Nanobody recognition of a SnoaL-like domain-containing protein

The surface that this nanobody covers on its target, a SnoaL-like domain-containing protein, is assembled from helices, strands and loops. Phenylalanines, leucines and alanines make much of it hydrophobic, with charged and polar groups among them. Every structure and change in binding described here is a computational prediction rather than an experimental observation.

Target sequence: MTASTLADQYFATWNAADADRRAELIASTWTADATFQDPSFEATGPDELNKLIGAAQQLFPGLSFVRVGNIDEHHGYLRWTWHLKAEGQEPVAGGTDIVILAADGKIQKLIGFHDFAPAH

Starting nanobody: DVQLVESGGGLVQPGGSLRLSCAASGFVSLISIMGWFRQAPGKEREFIGAIMRSDDRTFYAVSVKGRFTISRDNSKNTLYLQMNSLRPEDTAVYYCAAVALSSSTGSWTVYWGQGTLVTVSS

In silico complex, binder last:
């Protein structure tokens, strides 16, 4: 699985409203013991991650997570940048994720940072 | 788990200002994000903005950026929405929301307040 394909599956998960569809994407994308952490949230394992994403989606009706720019990769680490936006509009938020791959190429750990917001 | 009560709504002239409050109670330490939403009659609920508990970073919808400001008072667990340069199209019921871990299920859950009405009219 290429880094581009993995990233596409990751963002498709965040943009999928259906919990069963998200569960399928998570199973193909993440290891069973994987962790997600960013400034707002943390989750361990597929069920917690699915619930987290479902809850987060309720905050941003009509907005999508869109990857921007290239994916950097070395030694089983990935780095990518994303925006949160409505189609055709300026982003309301953005961030950068550090992804740690397992030996099978699935996500074992994701560490997220937010790249832009007002100071408070 | 978490209860949210909005207040501060009312009638205001175009160009005026109004400050809304949202008091959070219950298991407030489990809240990760709080936000403001609004719903005008006959329309879908609209995201206004949110604040992250971890670092107080804020995000705003394009429609309100520069006019509305979100803040909070940590000692009171109160979220504020300062609304300036109000327009008739800002007329809506304003809702507070919080995303928190439910203490009963261990799952991330969204909690909603009952809303407070803001009317912008001459």
């Amino acid at each position: 699985m290429t880094a581009s394909t993995l990233a596409d599956q990751y963002f498709a998960t965040w943009n999928a409203a259906d919990a069963d569809r998200r569960a399928e994407l998570i199973a193909s994308t993440w290891t069973a013991d994987a962790t997600f952490q960013d400034p707002s949230f943390e989750a361990t394992g597929p069920d917690e991650l699915n619930k987290l994403i479902g809850a987060a989606q309720q905050l941003f009706p009509g907005l999508s997570f869109v990857r921007v720019g290239n994916i950097d990769e070395h030694h089983g680490y990935l780095r990518w940048t994303w925006h949160l936006k409505a189609e055709g509009q300026e982003p309301v938020a953005g961030g950068t994720d550090i992804v740690i791959l397992a030996a099978d190429g699935k996500i074992q750990k994701l560490i997220g940072f937010h790249d832009f917001a007002p100071a408070h | 788990d978490v209860q949210l009560v909005e207040s501060g709504g009312g009638l205001v002239q175009p160009g005026g200002s109004l400050r809304l409050s949202c008091a959070a109670s219950g298991f407030v330490s489990l809240i990760s994000i709080m936000g403001w939403f609004r719903q005008a009659p006959g329309k879908e609920r609209e995201f206004i903005g949110a604040i992250m508990r971890s670092d107080d970073r804020t995000f705003y919808a394009v429609s309100v950026k520069g006019r509305f400001t979100i803040s909070r008072d940590n000692s009171k667990n109160t979220l504020y929405l300062q609304m300036n340069s109000l327009r008739p199209e800002d007329t809506a019921v304003y809702y507070c929301a919080a995303v928190a871990l439910s203490s009963s299920t261990g799952s991330w859950t969204v909690y909603w307040g009952q809303g407070t009405l803001v009317t912008v009219s001459s």

Residues are numbered sequentially along each chain, not by an antibody convention. Each variant is made from the current lead, the best design so far, and compared with it.

R57S, in CDR2, scores far below the starting design, which remains the current lead. The binder's Arg57 hydrogen-bonds to the backbone of target His114 and rests against Ala117. Serine is probably too short to do either, although the variant cannot be placed reliably on the target, so its contacts are unknown.

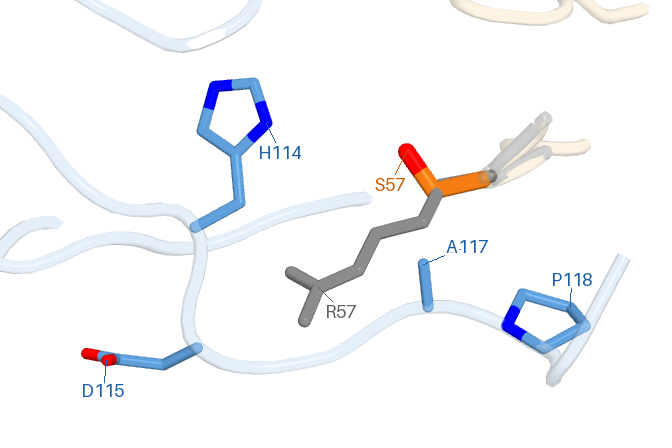
R57S laid onto the earlier design's pose, with the old side chain gray, the new one orange and target His114, Asp115, Ala117 and Pro118 blue. Only one of the repeated predictions is pictured each time, with dashes for its possible hydrogen bonds; the text counts only contacts that most of the models share.

F59Y, also in CDR2, scores about level with the current lead and is not kept. Phenylalanine lies against target Ala93 and His114, whereas tyrosine meets Phe60 and Pro118. The added hydroxyl seems to rearrange the packing without improving it.

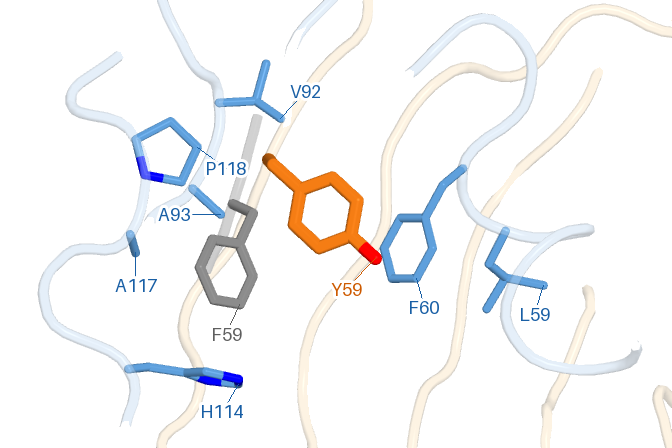
F59Y among target residues including Phe60, Ala93, His114 and Pro118.

The CDR3 swap L101R scores far above the current lead and replaces it. Leucine makes no lasting contact with the target. Arginine forms a salt bridge with target Glu48 and a hydrogen bond to the backbone of Glu42, so its length and positive charge appear to bring an acidic patch within reach.

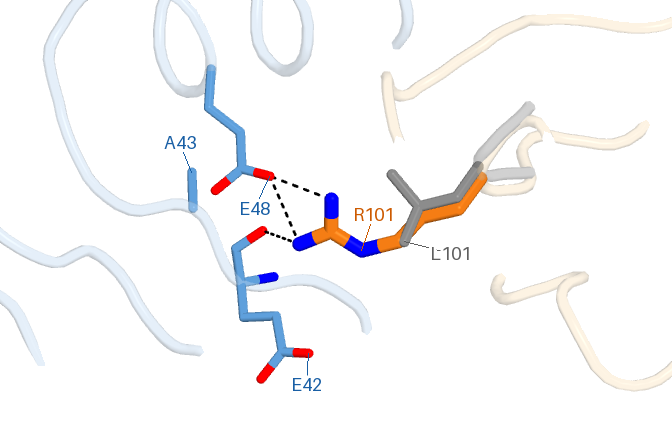
L101R beside target Glu42, Ala43 and Glu48.

S54R+S107D, spanning CDR2 and CDR3, scores above the current lead, and both swaps are carried forward. The serines only graze the target, at Pro39 and Lys51 respectively. The binder's Arg54 now packs against Pro39, while its Asp107 lies along Lys51 and forms a salt bridge with it. The charge pair is a plausible source of the gain, but neither swap is tested alone.

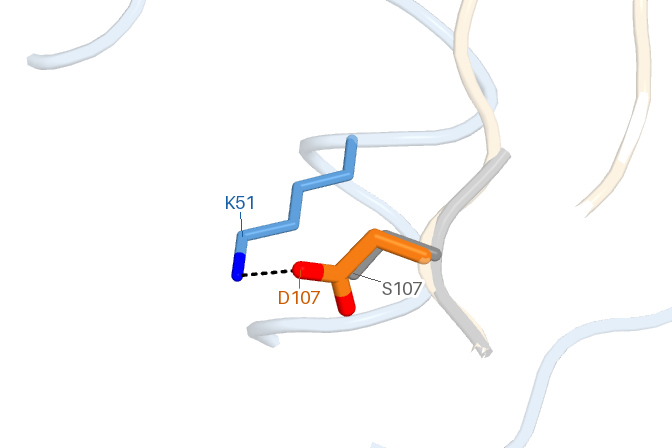
S107D beside target Lys51.

With W108P in CDR3, the design scores below the current lead. The binder's Trp108 covers target Phe41 and Leu52 and hydrogen-bonds to the backbone of Glu42. Proline, small and without a hydrogen-bond donor, keeps only the Leu52 contact. A salt bridge that binder Arg101 makes with Glu42 in the current lead also disappears.

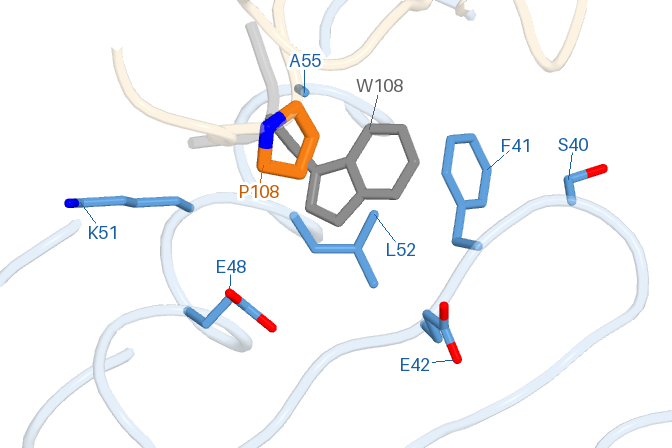
W108P with target residues including Phe41, Glu42 and Leu52.

A97L, at the base of CDR3, also scores below the current lead. Leucine presses against target Leu59, which alanine hardly reaches, but binder Phe47 loses target Phe60 and Leu63 while gaining Pro61, and binder Phe59 loses Val92. The extra bulk may win its contact at the expense of neighboring aromatic packing.

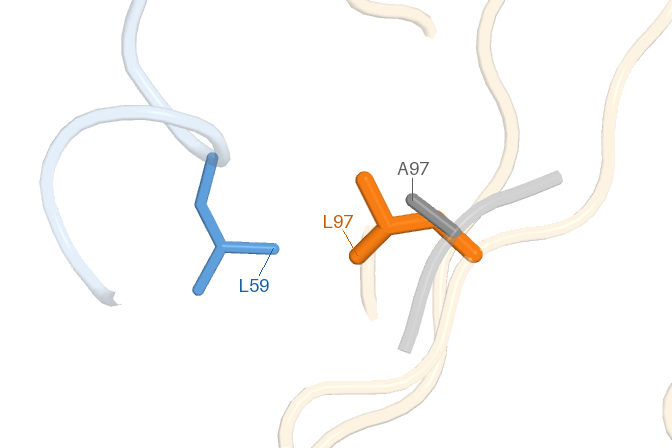
A97L beside target Leu59.

V99M, further along CDR3, scores above the current lead and takes its place. Valine touches target Phe41 and Leu59; methionine keeps both and extends to Ala55 and Ala56 on the helix. A longer, flexible hydrophobic chain probably fills the space over these small residues, outweighing the contact lost between binder Ile33 and target Leu59.

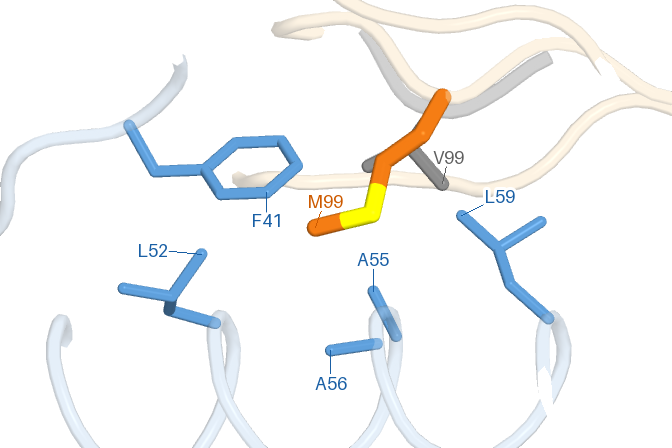
V99M with target Phe41, Leu52, Ala55, Ala56 and Leu59.

In CDR2, M52F scores on a par with the current lead and is not adopted. Methionine sits against target His114 and Phe116. The phenylalanine ring retains both and adds Ser40, with no evident benefit.

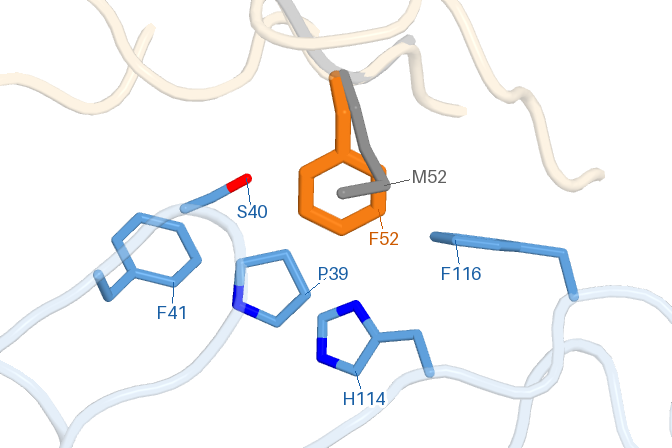
M52F with target Pro39, Ser40, Phe41, His114 and Phe116.

M52L likewise scores about level, so methionine stays. Leucine only brushes target Ser40 and His114, while binder Ile33 regains target Leu59. Since neither fuller nor sparser packing matters much, position 52 seems to be a tolerant site.

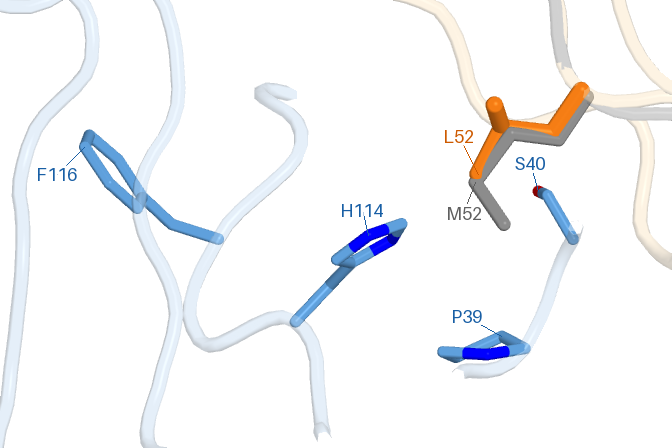
M52L with target Pro39, Ser40, His114 and Phe116.

The W108I variant scores below the current lead. Isoleucine still meets target Phe41 and Leu52, but the hydrogen bond to the Glu42 backbone is gone, as are the salt bridges from binder Arg101 to Glu42 and Glu48. Hydrophobic contact alone apparently cannot replace tryptophan.

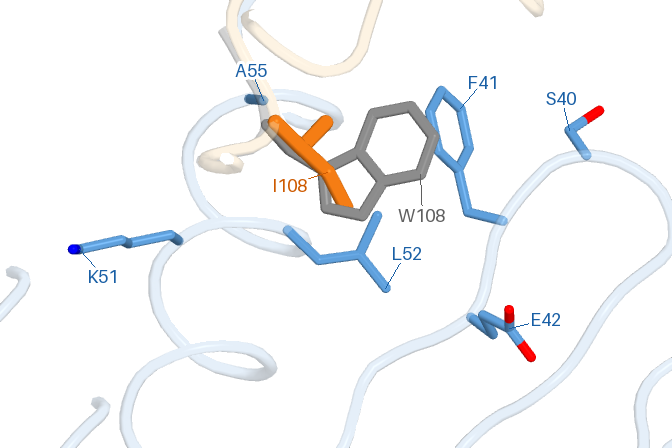
W108I with target residues including Phe41, Glu42 and Leu52.

R54P, in CDR2, scores neither above nor below the current lead and is set aside. Proline rests on target Pro39 as arginine does, and the backbone of binder Arg53 gains a hydrogen bond to target Ser40. A positive charge at position 54 therefore looks dispensable.

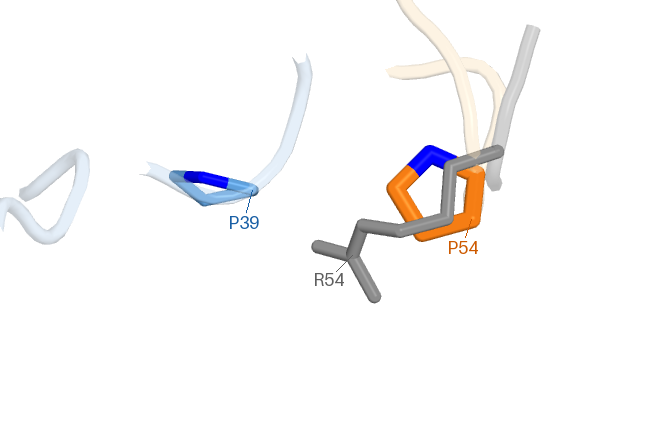
R54P beside target Pro39.

W108A scores below the current lead. Alanine reaches target Leu52 but gives up Phe41 and the hydrogen bond to Glu42, and binder Arg101 loses its bridge to target Glu48. Proline, isoleucine and alanine all disturb the charge pairing of Arg101, which suggests that tryptophan steadies the loop as well as making its own contacts.

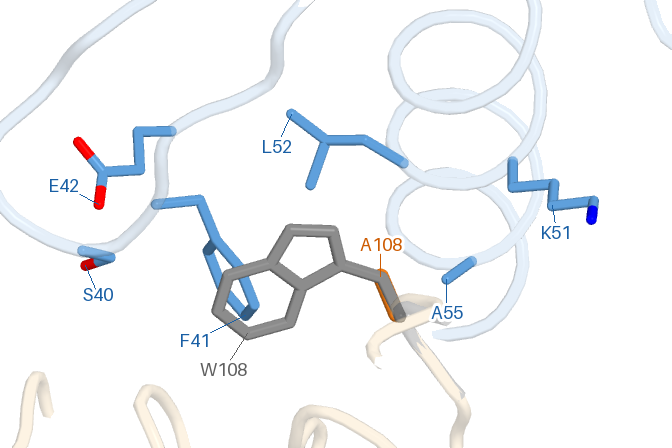
W108A with target residues including Phe41, Glu42 and Leu52.

Combined in CDR3, R101Y+D107T scores below the current lead. Tyrosine finds no stable partner where arginine engages target Glu42 and Glu48. Threonine stays against target Lys51 but, being neutral, cannot form aspartate's salt bridge. Lost charge pairing is the likely cause, though the cost cannot be divided between the swaps.

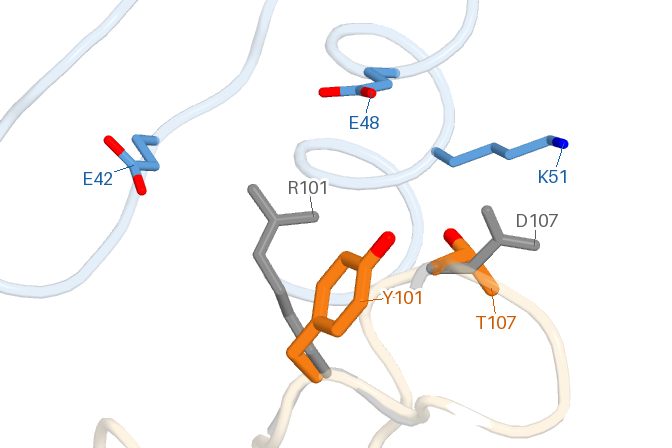
R101Y+D107T with target Glu42, Glu48 and Lys51.

The variant carrying R54W scores below the current lead. Tryptophan only skims target Pro39, where arginine packs, and binder Ser32 and Val62 lose their packing with target Ser40 and Glu90 respectively. A broad, rigid ring may be hard to accommodate here without shifting other parts of the interface.

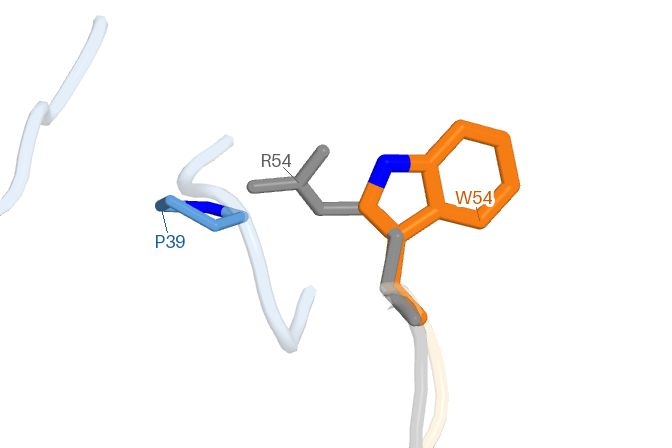
R54W beside target Pro39.

For M52Y, the design scores much the same as the current lead, which is retained. Tyrosine keeps methionine's contacts with target His114 and Phe116, adds Pro39 and hydrogen-bonds to His114, while binder Phe37 loses target Pro61. The contacts do not explain why the added bond brings no gain.

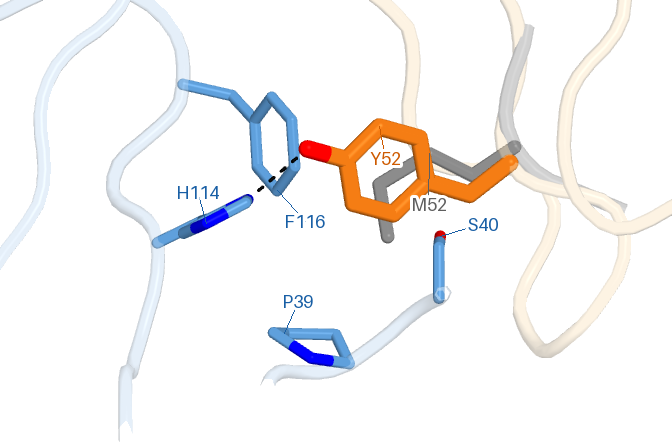
M52Y with target Pro39, Ser40, His114 and Phe116.

M99H+D107I, a pair of CDR3 swaps, scores far below the current lead. No dependable bound structure emerges, so any explanation rests on the old contacts. Histidine would bring a polar ring to target Phe41, Ala55, Ala56 and Leu59, and isoleucine would leave target Lys51 without its acidic partner. Either or both could be responsible.

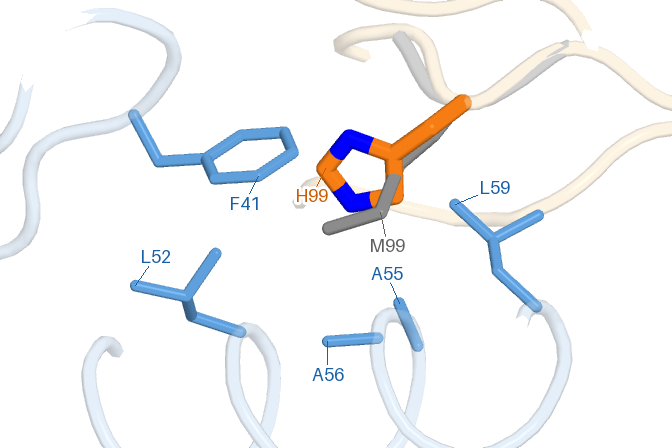
M99H laid onto the earlier design's pose, with target Phe41, Leu52, Ala55, Ala56 and Leu59.

R54V scores about even with the current lead, and arginine stays. Valine, like arginine and proline, lies against target Pro39. That modest contact seems to be all this position needs to supply.

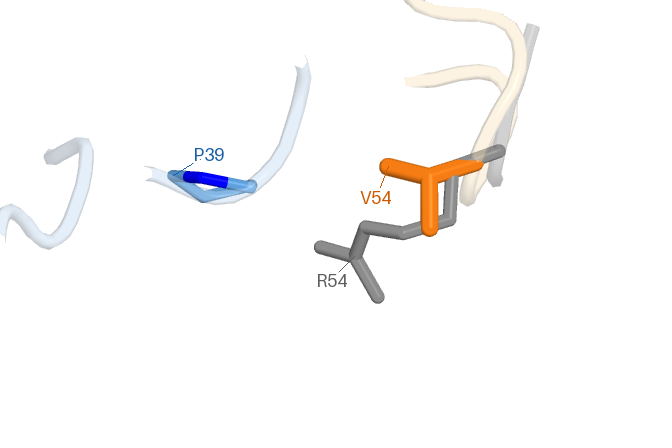
R54V beside target Pro39.

The best design overall carries S54R+V99M+L101R+S107D. It scores far above the starting nanobody, and its interface is predicted with confidence.

Final sequence: DVQLVESGGGLVQPGGSLRLSCAASGFVSLISIMGWFRQAPGKEREFIGAIMRRDDRTFYAVSVKGRFTISRDNSKNTLYLQMNSLRPEDTAVYYCAAMARSSSTGDWTVYWGQGTLVTVSS

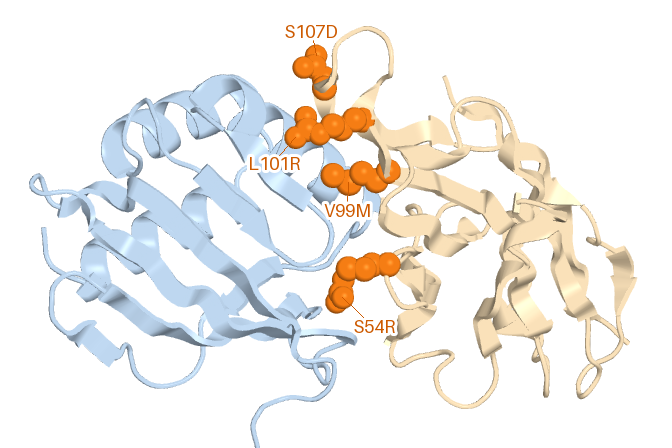
The whole final complex, with the target pale blue, the binder pale orange and the side chains that differ from the start as orange spheres.

The predictions favor a binder whose CDR3 covers the hydrophobic patch around target Phe41 and pairs with the charges beside it. They prefer methionine at binder position 99, reaching target Ala55 and Ala56, and tryptophan at 108, combining packing with a hydrogen bond to the target backbone. Arginine at 101, facing target Glu42 and Glu48, gives the largest predicted gain in binding. Aspartate at 107 complements target Lys51, although its support comes only from paired swaps. In CDR2, Arg57 is worth keeping, whereas position 52 accepts methionine, leucine, phenylalanine or tyrosine, position 54 accepts arginine, proline or valine, and position 59 accepts phenylalanine or tyrosine.

The same predictions argue against serine at binder position 57, tryptophan at 54, leucine at 97 and a smaller side chain at 108. They also disfavor removing the charges at 101 and 107 together, or combining a polar ring at 99 with a hydrophobic residue at 107.